The target is the domain amino terminal to FKBP-type peptidyl-prolyl isomerase from Candidatus Pelagibacterales.

Target sequence: MKKYILIILSFLIYPFCSVAETKEQKQLVNCTGIYYAYSMIPQGQLELDKIVHSIAAKKFLNSHLLKTGLNEDKLNKDLLAIVDELYGQPYDGDKVKKCDDFIYKTISNSKEEILKIVNSGVY

Starting antibody Fv, numbered sequentially along each chain: VH: EVQLVQSGAEVKKPGSSVKVSCKASGGTSSTLGYSWVRQAPGQGLEWMGGIDRIRRSINYAQKFQGRVTITADESTSTAYMELSSLRSEDTAVYYCARDYKLGGKISSSWGQGTLVTVSS VL: NFMLTQPHSVSESPGKTVTISCTRSSGNIGDVFVYWYQQRPGSAPTTVIYRDDIRPSGVPDRFSGSIDSSSNSASLTISGLKTEDEADYYCQSSDSSFKIKVFGGGTKLTVL

Every effect described here rests on a computed assessment of a predicted structure, and nothing is measured.

The first mutant carries VL F33Q, replacing a CDR-L1 ring that rests against target K77, L80 and A81. It is expected to be a far weaker binder, so the starting design remains the current lead. The mutant cannot be placed reliably on the target. Polar glutamine probably makes a poor substitute for a broad ring on this largely nonpolar patch of helix.

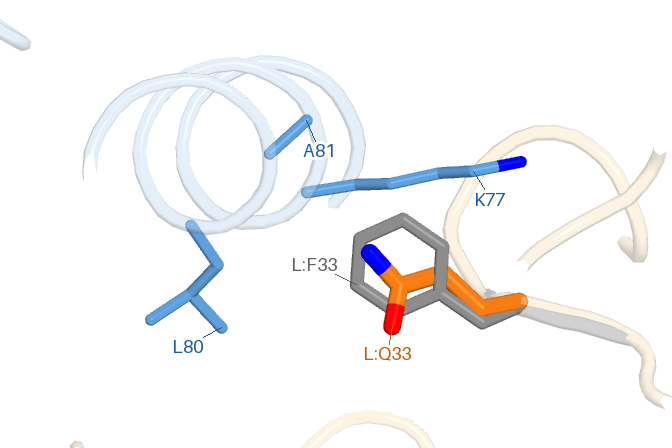
VL F33Q overlaid on the earlier pose, with the old side chain gray, the new one orange, and target K77, L80 and A81 blue. In every panel, a dashed line is a polar contact in that particular model; the discussion ignores those that don't recur across predictions.

VL D31N alters a CDR-L1 aspartate that lies against target D73 and K74, close to the negative charge of D73. The predicted effect is positive, and this mutant becomes the current lead. Asparagine keeps the packing and adds a hydrogen bond to target N71. Removing charge repulsion while preserving shape likely helps.

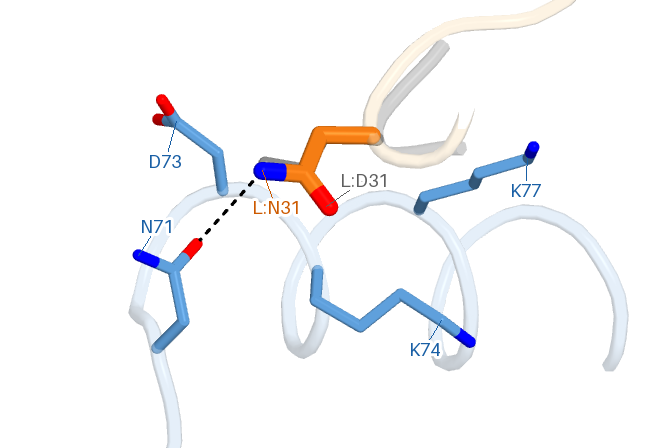
VL D31N with target N71, D73, K74 and K77.

Next, VH K101E is paired with VL G30A. The CDR-H3 lysine hydrogen-bonds to the backbone of target D84, E85 and Y87, while the CDR-L1 glycine's backbone bonds to target K77. The mutant ranks far worse and is dropped. No dependable pose emerges. Glutamate cannot donate the lysine's hydrogen bonds and may be repelled by the nearby acids, though alanine could also strain its loop.

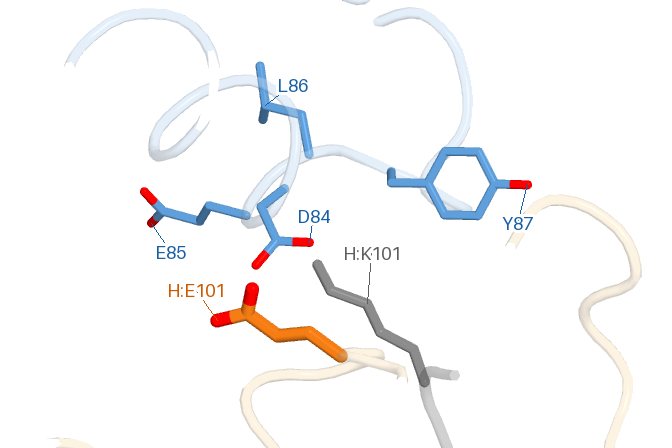
VH K101E overlaid on the earlier pose, beside target D84, E85, L86 and Y87.

VH R56P removes a CDR-H2 arginine bonded to the backbone of target M40, and VL S96N replaces a CDR-L3 serine that grazes target D73. Together they are predicted to be harmless but no improvement, so the current lead stays. Proline makes no lasting contact, whereas asparagine packs against D73 and hydrogen-bonds to it. A loss and a gain may cancel.

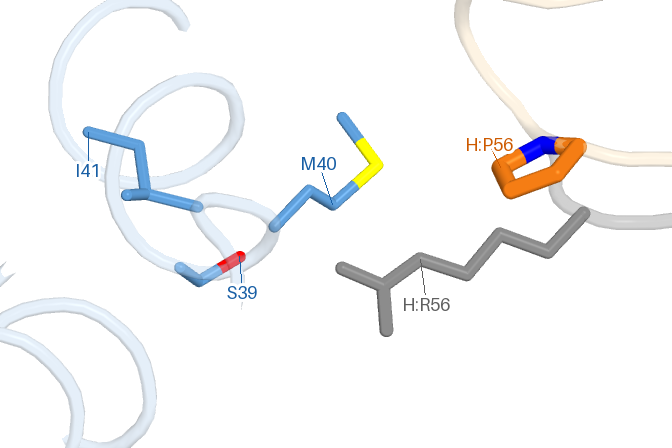
VH R56P with target S39, M40 and I41.

In CDR-H1, VH S30V and VH T31D change a serine that only brushes target Y87 and a threonine whose backbone hydrogen-bonds to it. The pair is predicted to be helpful, and both mutations join the current lead. Valine settles against target Y87 and G88, while aspartate hardly reaches Y87. The added nonpolar packing plausibly outweighs the lost bond, although neither mutation is tested alone.

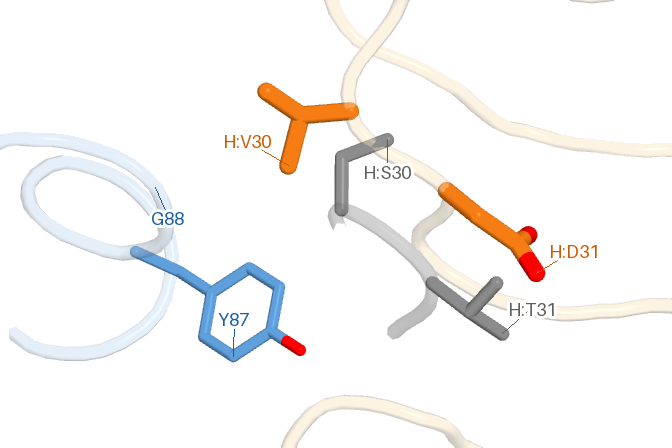
VH S30V and VH T31D with target Y87 and G88.

VL V32E changes a CDR-L1 residue whose backbone hydrogen-bonds to target K77. This mutant ranks worse and is set aside. The backbone bond survives, but the new carboxylate sits near target D73, where repulsion between like charges is the likely cost.

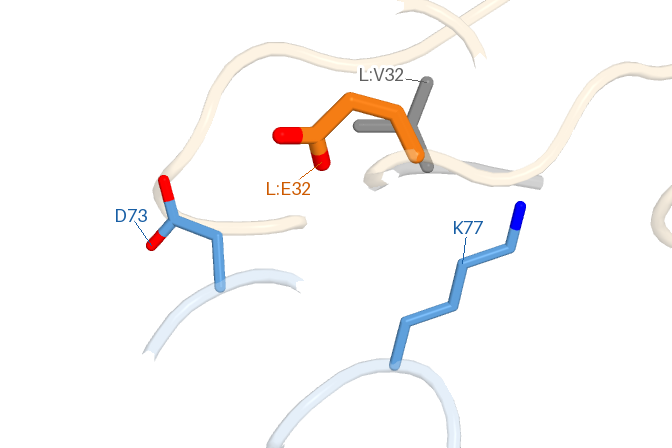
VL V32E with target D73 and K77.

VL D52Q comes with VL F98I. The CDR-L2 aspartate forms a salt bridge with target K77, and the CDR-L3 phenylalanine leans on K77 and L80. The predicted effect is negative, and neither is kept. Isoleucine still meets the same residues, but glutamine scarcely contacts K77, and the VL V32 backbone bond to that lysine disappears. This points to a looser hold on K77, without excluding a cost from isoleucine.

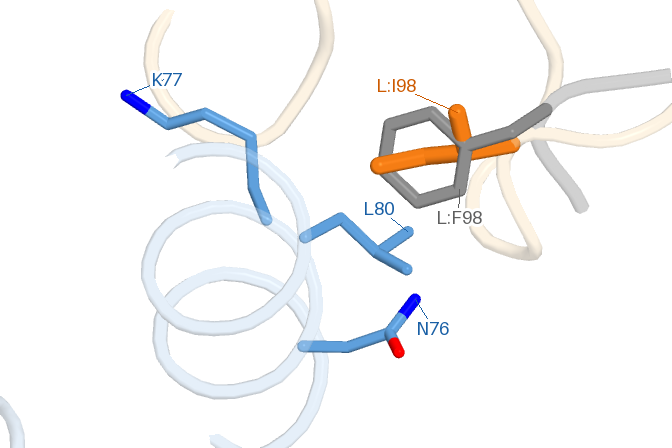
VL F98I with target N76, K77 and L80.

Another mutant combines VH D31V, at the fringe of target Y87, with VH I54L, where the CDR-H2 isoleucine packs against target D84 and Y87. It is expected to be a weaker binder, leaving the current lead unchanged. Valine stays peripheral, leucine additionally reaches target V83, and VL Y50 gains a hydrogen bond to D84. These contacts do not explain the decline.

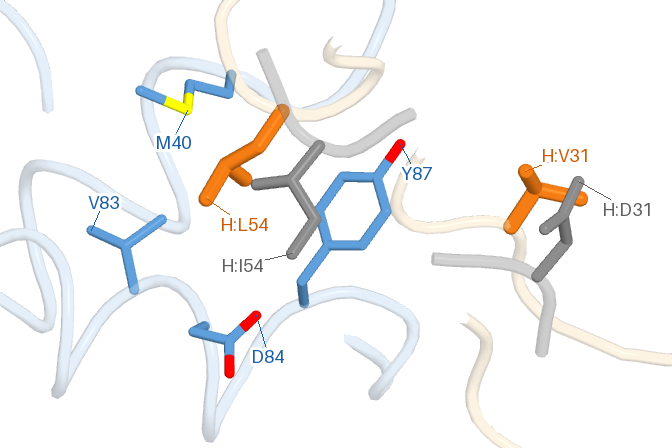
VH I54L and VH D31V with target M40, V83, D84 and Y87.

VH D31W and VL F98Y enlarge, respectively, the aspartate that skims target Y87 and the ring that covers target K77 and L80. The combination is predicted to be harmful and is discarded. Tryptophan makes little contact despite its size, and tyrosine retains only L80. Lost packing against K77 may contribute.

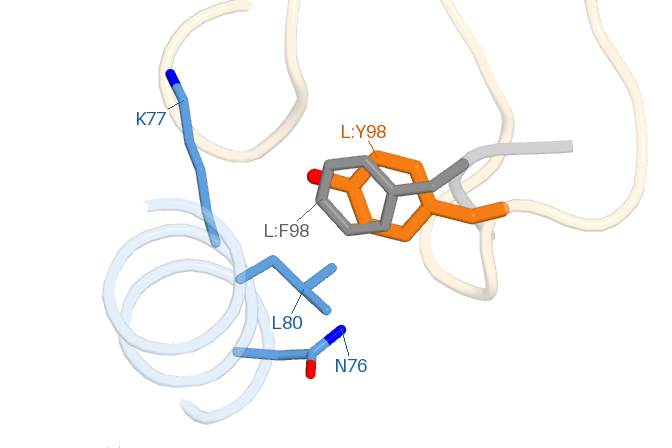
VL F98Y with target N76, K77 and L80.

VH R55L replaces a CDR-H2 arginine that touches target L80 and forms a salt bridge with target D84. Alongside it, VL F98H swaps the ring lying on target K77 and L80. This mutant is expected to be a stronger binder and becomes the current lead. Both new residues preserve the packing, though the salt bridge is gone. VL Y50 now packs against D84 and hydrogen-bonds to it, and VH R56 rests on target M40. These rearrangements may more than repay the loss, but the credit cannot be divided between the mutations.

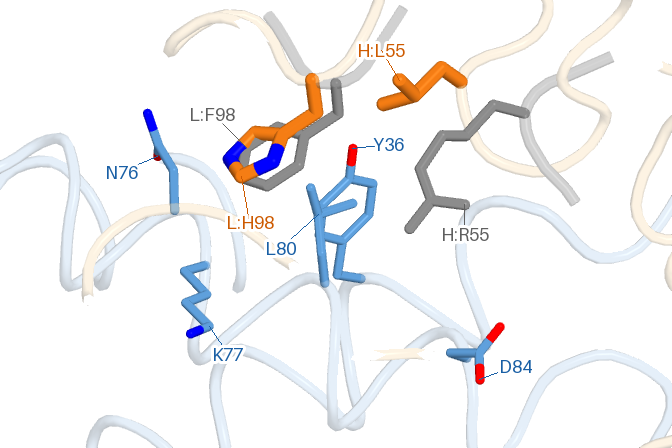
VL F98H and VH R55L with target Y36, N76, K77, L80 and D84.

VH I54Y puts an aromatic ring where isoleucine meets target D84 and Y87. The mutant ranks worse, so isoleucine stays. Tyrosine adds contact with target V83 and a hydrogen bond to D84, but VH L55 loses its packing on target L80, as does VH R56 on target M40. The larger residue seems to gain contacts at its neighbors' expense.

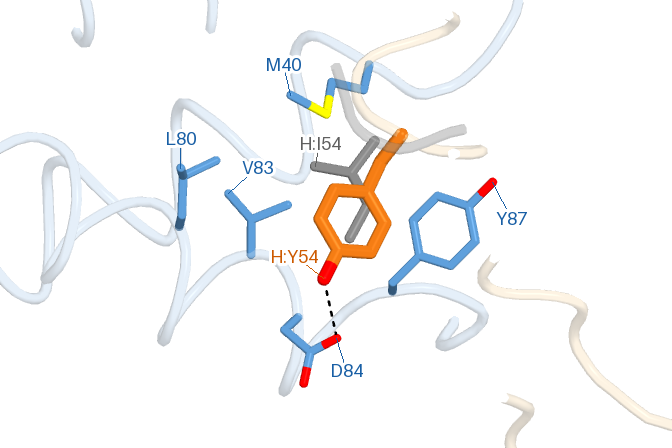
VH I54Y with target M40, L80, V83, D84 and Y87.

VL N31S and VL Y50F change the asparagine lying against target D73 and K74 and the framework tyrosine that packs and hydrogen-bonds with target D84. The predicted effect is strongly negative, and the current lead stands. Serine reaches only D73, while phenylalanine is almost out of contact with D84. Trimming both side chains probably loosens separate parts of the interface.

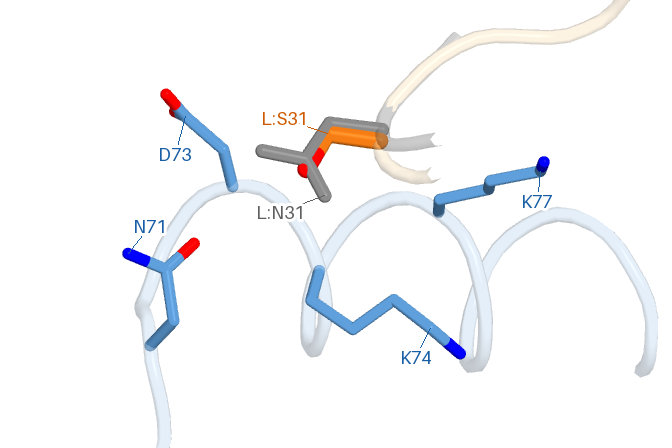
VL N31S with target N71, D73, K74 and K77.

VL Y50F alone removes just the hydroxyl that bonds to target D84. It is predicted to be harmful and is not retained. The ring has no consistent target contact, suggesting that the hydroxyl holds it at the interface. The decline is smaller than for the preceding pair, which implies that VL N31S adds a cost there.

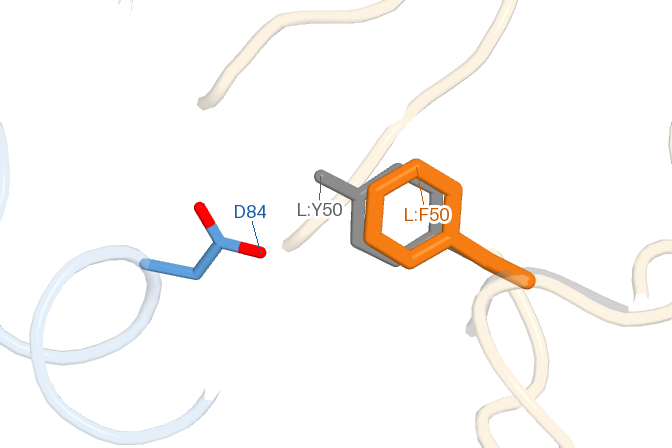
VL Y50F with target D84.

VH L32Y enlarges a CDR-H1 leucine resting on target Y87, while VL H98G removes the side chain against target K77 and L80. The mutant ranks worse and is not carried forward. Tyrosine keeps Y87 and engages target D84 through packing and hydrogen bonds, and new bonds link the VH D31 backbone to Y87 and VL N31 to target N71. However, glycine makes no stable contact, VL F33 leaves L80, and VH K101 loses its bond to the Y87 backbone. The extra polar contacts apparently fail to offset these losses.

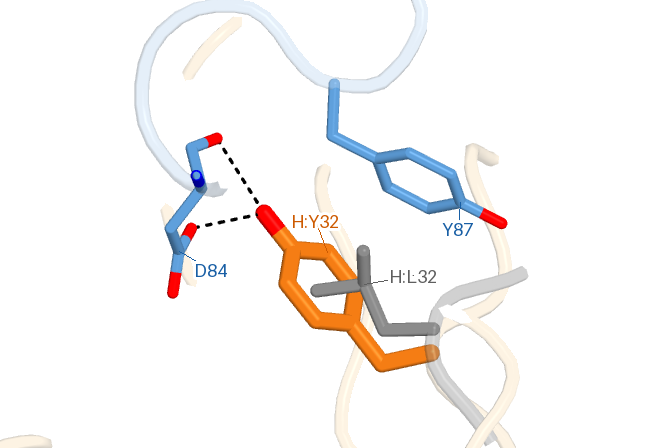
VH L32Y with target D84 and Y87.

The best design overall carries VH S30V, T31D and R55L with VL D31N and F98H. It ranks far better than the start, and its interface is predicted with confidence.

Final sequence: VH: EVQLVQSGAEVKKPGSSVKVSCKASGGTSVDLGYSWVRQAPGQGLEWMGGIDRILRSINYAQKFQGRVTITADESTSTAYMELSSLRSEDTAVYYCARDYKLGGKISSSWGQGTLVTVSS VL: NFMLTQPHSVSESPGKTVTISCTRSSGNIGNVFVYWYQQRPGSAPTTVIYRDDIRPSGVPDRFSGSIDSSSNSASLTISGLKTEDEADYYCQSSDSSHKIKVFGGGTKLTVL

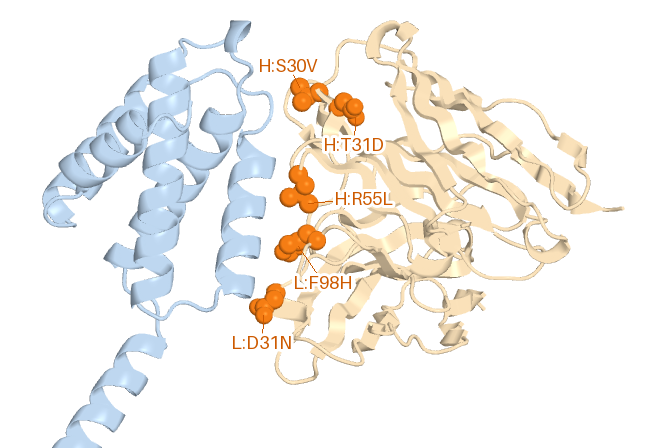
The whole final complex, with the target pale blue, the binder pale orange, and side chains that differ from the start as orange spheres.

Against this target, the predictions favor close packing over the helical stretch bearing K77, L80 and A81. That means an aromatic ring at VL F33, supported by a compact ring at VL H98 and a nonpolar side chain at VH L55. Target K77 is best served by the acidic VL D52 and the backbones of VL G30 and V32. Near target D73, they favor the neutral amide of VL N31 and disfavor acids at VL 31 or 32.

Around target D84, the preferred design supplies the hydroxyl of VL Y50, packing from VL R51, and the positive VH K101 as a donor to the target backbone. Target Y87 is met by modest aliphatic side chains at VH V30, L32 and I54. The predictions argue against stripping away these polar partners or adding bulk that unsettles neighboring residues, since a mutant can gain contacts locally and still rank worse.